Biochemist: This site on aspartate 1-decarboxylase mixes greasy and charged side chains across exposed strands and loops. How does a binder cover the former without stranding the latter away from water?

The target sequence is MLRTMMHAKLHRGRVTETRLDYVGSITIDRQLLEEAGILENERVQVLNLMTGERMETYTIAGEPGSGVIGINGAAARRFQVGDQVIIIAYGLFDEEEARRLRPRVLILDDENRVVRRVETGAPAVAPMGTDETGRPAPARPVDRAGSIAET

The starting 90-residue minibinder is GEEREERYERLRELFEIGFDDLLVLAIMNGRGDLVRDGRRNADRAEERADEDPERFRDLFEAVVRIVRRTFSDIPEARELIRQLEELLRQ

Co-folded model of the target and the binder:
Amino acid sequence: MLRTMMHAKLHRGRVTETRLDYVGSITIDRQLLEEAGILENERVQVLNLMTGERMETYTIAGEPGSGVIGINGAAARRFQVGDQVIIIAYGLFDEEEARRLRPRVLILDDENRVVRRVETGAPAVAPMGTDETGRPAPARPVDRAGSIAET
Amino acid sequence: GEEREERYERLRELFEIGFDDLLVLAIMNGRGDLVRDGRRNADRAEERADEDPERFRDLFEAVVRIVRRTFSDIPEARELIRQLEELLRQ
Repeated sequence: MLRTMMHAKLHRGRVTETRLDYVGSITIDRQLLEEAGILENERVQVLNLMTGERMETYTIAGEPGSGVIGINGAAARRFQVGDQVIIIAYGLFDEEEARRLRPRVLILDDENRVVRRVETGAPAVAPMGTDETGRPAPARPVDRAGSIAET
Repeated sequence: GEEREERYERLRELFEIGFDDLLVLAIMNGRGDLVRDGRRNADRAEERADEDPERFRDLFEAVVRIVRRTFSDIPEARELIRQLEELLRQ
């Protein structure tokens, strides 16, 4: 059985440009794509944390190190420069692949630089880098089935 | 004191990140309509907390309560909200 699994996520990226008269796509800094393990032309979901809008599109690689996240095509009407977004890549995995999958989650700052990487099987439930003392810390690296981080 | 204020600033940061996860859960559950209201309420509460730091915890708890009501019909969000509330009680 094939399972649809999240394999990569760019968390809280900032839209840097919108281009209405271009083919529907999302331009993403090639370095971010490579660090996340997302290919050019790969299907991604884009969630707008400012508006609740959701779209699916494919990736175009942008200038490495530029921090570019560009919304292209008609979807550009639903985004503004400065909007915070979550970008998620899903894939189809067989049972064995799905069980050993280690999704890559990159936490971005306001300039779309990677400030933290999470490689556990689930996103941290506690906000990124918190521990029980309230200090910023890596997502709890508890990998007992990753289920603590899922909740 | 200064220790108390630093603790509350850390809690604010932690809530903001966890709030992103609530927005994602809402969107993934077809409740993207809640995002604008939820974000507006969170922003309003942050502004009020900045105006009166001594009341920050009380105002922040009120924000979490409002957020809980906003996302209450998304079952996955209930556990995340509970965890955020526990974080505030540290």

Structural biologist: Every structure and outcome here is computed, with no experimental check. Each variant carries edits to the binder and is compared with the parent, the best design so far.

Biochemist: What does Leu80Tyr do?

Structural biologist: It comes out about level in the prediction. Leu80, on helix 4, rests against target Val125. The larger, more polar tyrosine cannot be placed reliably, and the parent stays.

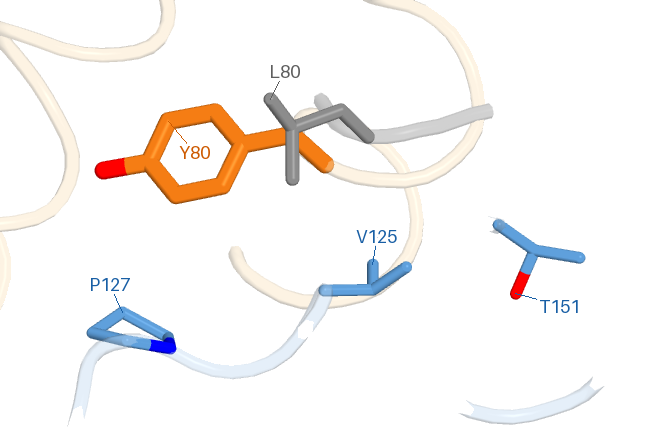
Leu80Tyr overlaid on the parent's pose near target Val125 and Pro127, with the old side chain gray, the new orange and target residues blue. The close-ups each come from a single predicted structure, whose polar contacts are dashed; the description keeps to bonds found in a majority of the models.

Biochemist: And Gln83His/Gln90Asn?

Structural biologist: Again roughly a tie, so neither is kept. Binder Gln83 also touches target Val125, while the terminal Gln90 has no regular partner. The replacements' contacts are uncertain.

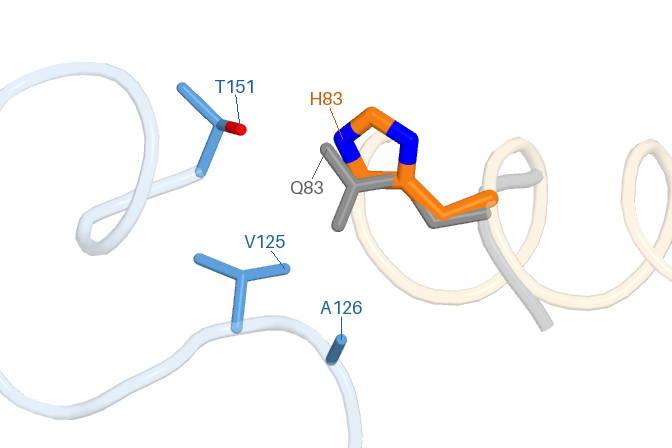
Gln83His overlaid on the parent's pose near target Val125 and Ala126.

Biochemist: What about Gly32Ser, on helix 2?

Structural biologist: It finishes about even and is not retained. Glycine grazes target Thr51 and Gly52, whereas serine hydrogen-bonds to the Gly52 backbone. The binder shifts, its Glu13 and Asp21 forming salt bridges with target Arg116 and Lys9. Extra contacts evidently need not improve a design.

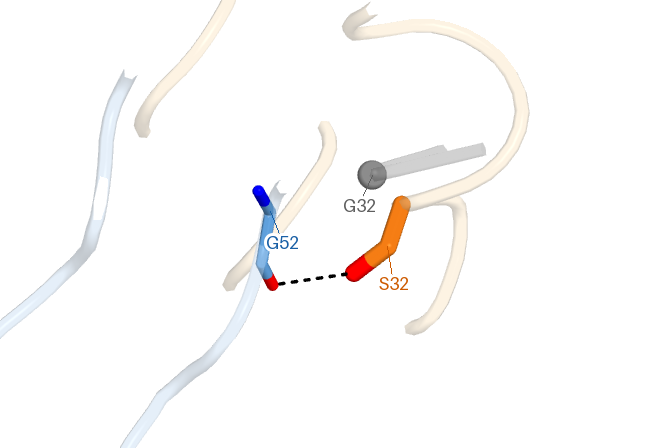
Gly32Ser beside target Gly52.

Biochemist: How does Ile17Ala/Ile27Leu fare, on helix 1?

Structural biologist: It comes out behind. Ile17 has no consistent contact in this parent, but Ile27 lies against target Leu47, Gly52 and Arg54. Leucine's different branching may fit less well, though the pose is uncertain and either edit could be responsible.

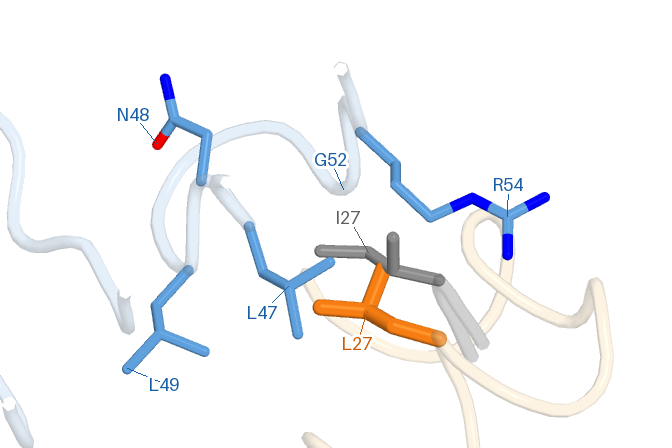
Ile27Leu near target Leu47, Gly52 and Arg54.

Biochemist: And Met28Gln, next door?

Structural biologist: This variant comes out ahead and becomes the parent. Methionine leans on target Leu47 and Arg54; glutamine instead hydrogen-bonds to target Gln45, suggesting that an amide suits this polar border of the greasy patch. The binder also moves: its Glu13 pairs with target Arg116, its Asp21 with Lys9, and its Asp20 meets His11, while its Leu80 leaves Val125.

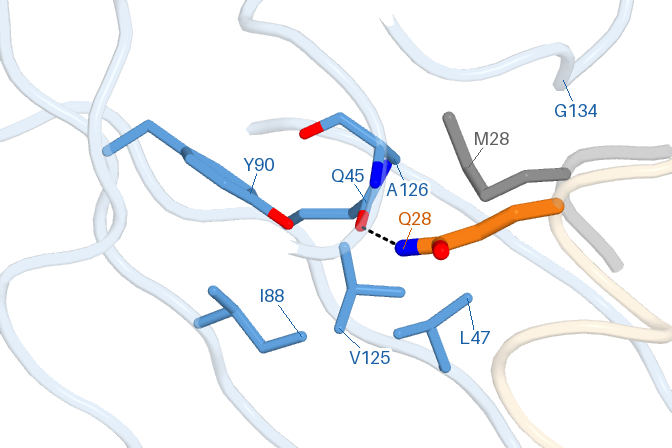
Met28Gln near target Gln45, Leu47 and Tyr90, with the old binder overlaid on the new pose.

Biochemist: What happens with Glu13Asp/Gln83Arg?

Structural biologist: It falls far behind. Glu13 holds the salt bridge to target Arg116, whereas Gln83 now lacks a stable partner. With no trustworthy pose, this pair alone cannot separate their effects.

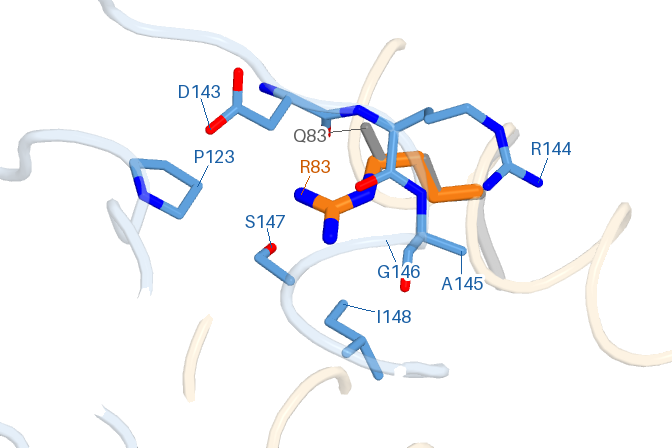
Gln83Arg overlaid on the parent's pose near target Pro123, Asp143 and Arg144.

Biochemist: And Glu13Asp alone?

Structural biologist: Also far behind, so this edit suffices for a large setback. Aspartate keeps the charge but is one methylene shorter. It may struggle to reach target Arg116, although its placement is unresolved.

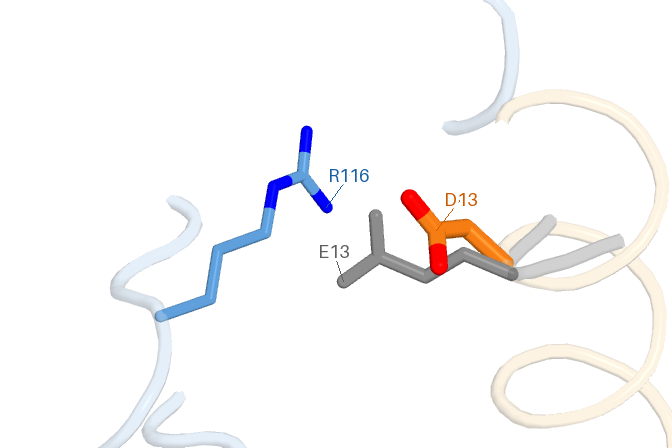
Glu13Asp overlaid on the parent's pose beside target Arg116.

Biochemist: What about Leu14Met/Gln28Ile?

Structural biologist: The prediction puts it behind. In a shifted pose, Met14 reaches target Pro127, where Leu14 has no lasting contact. Ile28, however, only brushes target Gln45 and Arg54. Losing glutamine's hydrogen bond is a plausible cost, but that edit is not isolated.

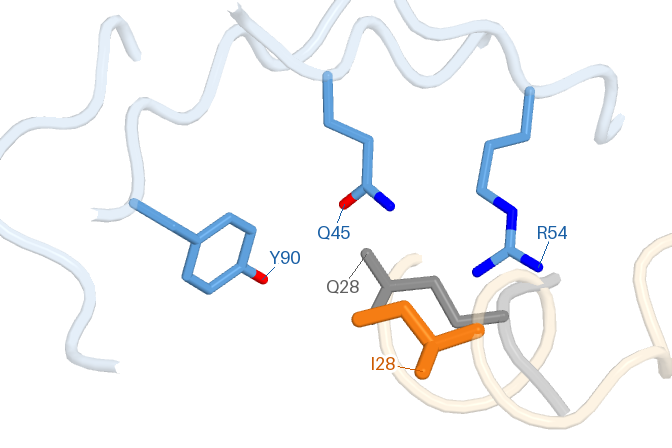
Gln28Ile near target Gln45, Arg54 and Tyr90, with the old binder overlaid on the new pose.

Biochemist: How about Glu46Leu, on helix 2?

Structural biologist: It lands far behind. Glu46 has no persistent target contact and the variant has no reliable pose, so contacts do not explain this. Removing an acid might disturb the binder's own helices or its charge balance.

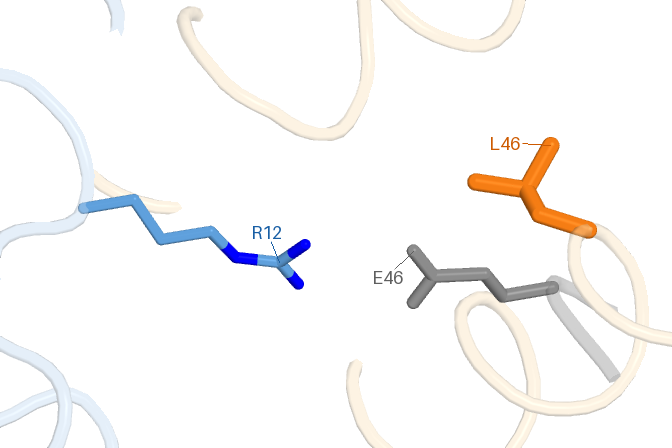
Glu46Leu overlaid on the parent's pose near target Arg12.

Biochemist: And Asp20Tyr/Gln28Phe?

Structural biologist: That pair comes out far behind. Binder Asp20 forms a salt bridge with target Arg12, hydrogen-bonds to His11 and touches Leu49. The edits remove both its charge and the amide that meets target Gln45. Lost polar pairing or aromatic bulk could matter, but neither ring is placed with confidence.

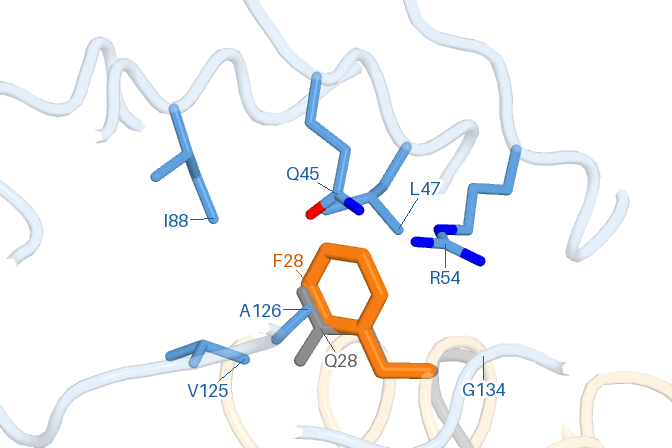
Gln28Phe overlaid on the parent's pose near target Gln45, Leu47 and Arg54.

Biochemist: What does Asp20Arg do?

Structural biologist: It too ends far behind. A long, positive side chain replaces the compact acid beside target Arg12 and His11. Repulsion and crowding are reasonable inferences, though the new geometry is uncertain.

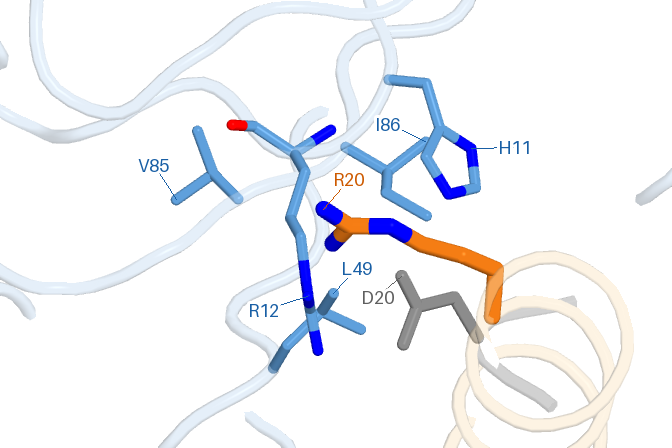
Asp20Arg overlaid on the parent's pose near target His11, Arg12 and Leu49.

Biochemist: And Gln28Glu/Arg39Phe?

Structural biologist: Far behind the parent. Binder Arg39, despite sitting near positive target Arg12, touches Met50 and hydrogen-bonds to Gln84 there. Phenylalanine cannot make that bond, and glutamate lacks the amide donor that Gln28 can offer target Gln45. Either might matter; no dependable pose emerges.

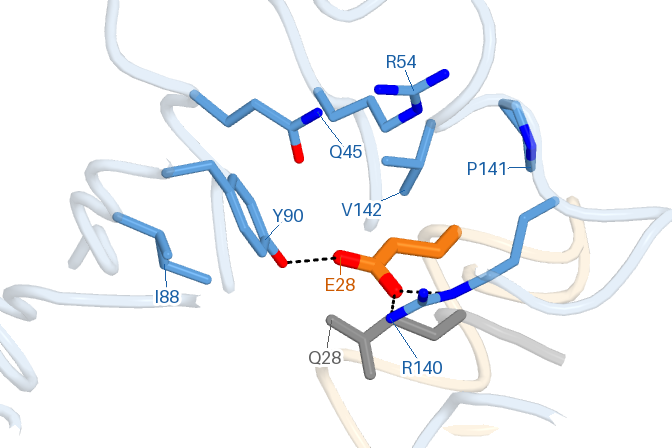
Gln28Glu near target Gln45, Arg54 and Tyr90.

Biochemist: What about Arg10Glu/Thr70Arg, on helices 1 and 3?

Structural biologist: It comes out far ahead, and both edits enter the parent. Neither position consistently touches the target before or after. The pose adjusts, with binder Arg36 meeting target Thr51 and binder Val35 leaving target Met50, which hardly explains so large a gain. Redistributed charge might suit this basic site, but neither edit can take the credit alone.

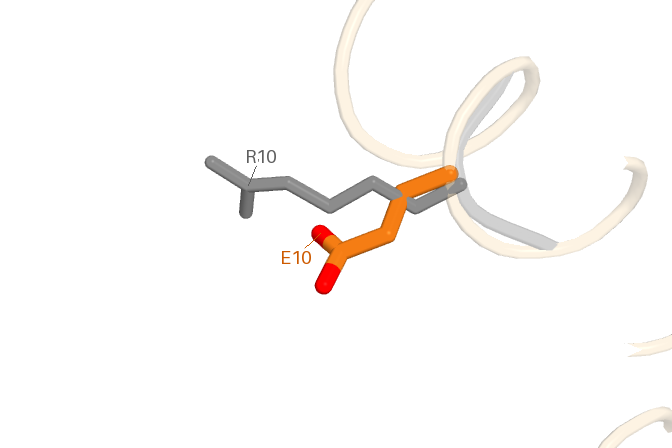
Arg10Glu with the old binder overlaid on the new pose and no target residue close enough to draw.

Biochemist: And Val24Ala, on helix 1?

Structural biologist: It moves ahead and is carried forward. Valine sits against target Leu47 and Ile86; alanine only skims those and Leu49. As the binder resettles, its Gln28 gains contact with target Leu47 and its Leu23 leaves Leu49. Perhaps the smaller side chain lets the helix seat more comfortably.

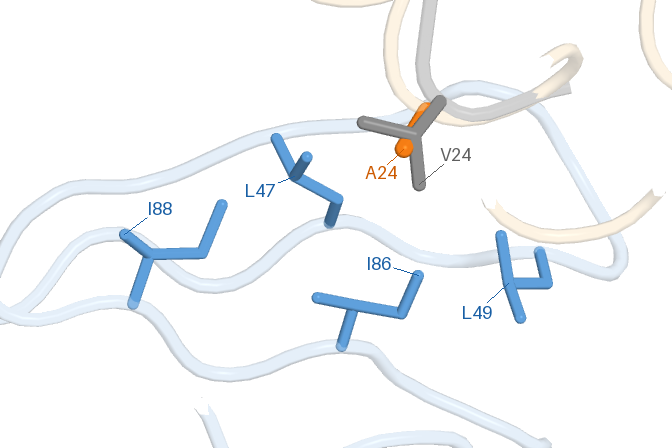
Val24Ala near target Leu47, Leu49 and Ile86.

Biochemist: How does Ile17Ser/Ile27Asp fare?

Structural biologist: It drops far behind. Ile17 now covers target His11 and Ile107, while Ile27 still covers target Leu47, Gly52 and Arg54. Polar replacements probably sacrifice that packing, and burying aspartate is costly, but the variant's pose is unresolved and the effects are inseparable.

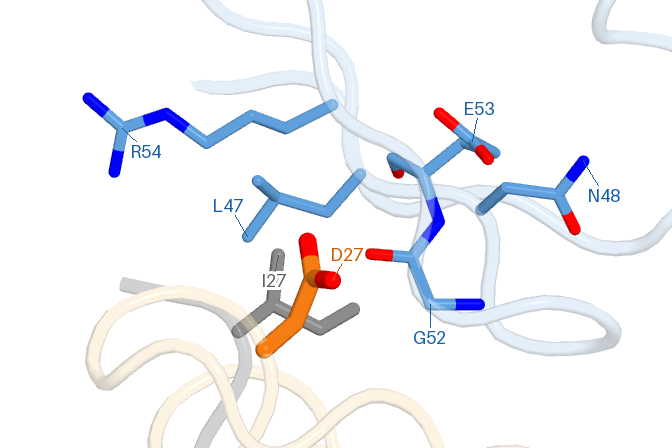
Ile27Asp overlaid on the parent's pose near target Leu47, Gly52 and Arg54.

Biochemist: And Leu14Asp/Arg39Trp?

Structural biologist: The prediction places it far behind. Asp14 turns a glancing contact with target Arg116 into a salt bridge. Trp39 trades the hydrogen bond to target Gln84 for one to the Leu49 backbone, and lies against Leu49 and Met50. The binder shifts, its Val35 regaining target Met50 and its Arg36 losing Thr51. These contacts do not readily explain the setback.

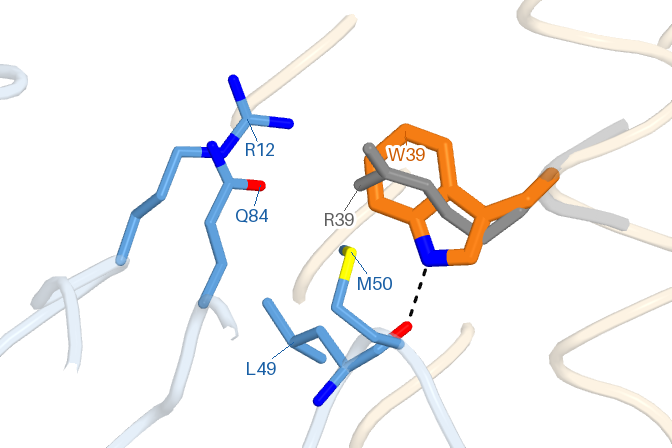
Arg39Trp near target Leu49, Met50 and Gln84, with the old binder overlaid on the new pose.

Biochemist: Which design is best overall?

Structural biologist: The one carrying Arg10Glu/Val24Ala/Met28Gln/Thr70Arg, which comes out far ahead of the start, with a confidently predicted interface.

Its sequence is GEEREERYEELRELFEIGFDDLLALAIQNGRGDLVRDGRRNADRAEERADEDPERFRDLFEAVVRIVRRRFSDIPEARELIRQLEELLRQ

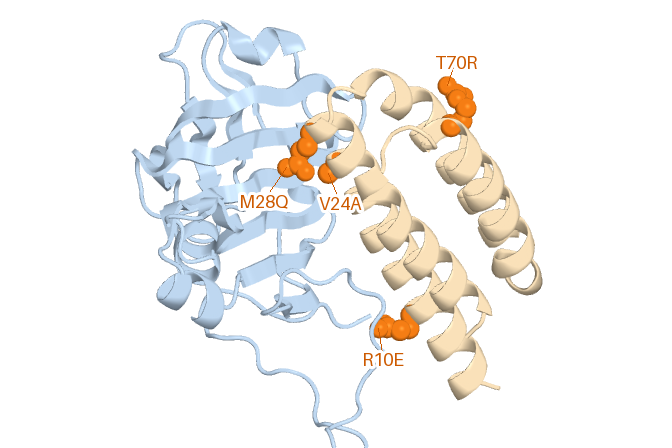
The final complex, with the target pale blue, the binder pale orange and side chains differing from the start as orange spheres.

Biochemist: So what does this target want from a binder?

Structural biologist: The predictions favor a helix 1 that combines acids with aliphatic packing. In the final model, binder Glu10 and Glu13 pair with target Arg116, binder Asp20 with Arg12, and binder Asp21 with Lys9. The binder's Ile17 and Ile27 cover target Ile107 and Leu47, with alanine preferred over valine at position 24 between them. Its Gln28 hydrogen-bonds to target Gln45 and Tyr90, and through its backbone to Arg54.

Alongside, binder Val35 and Arg36 meet the target loop around Thr51, and binder Arg39 bonds to target Gln84. Helix 4 touches target Val125, though edits there bring no gain.

The predictions argue most directly against shortening binder Glu13, turning Asp20 into arginine or replacing Glu46 with leucine. Paired edits suggest, less firmly, avoiding polar residues at binder positions 17 and 27, greasy or acidic ones at 28, and aromatics at 20 and 39.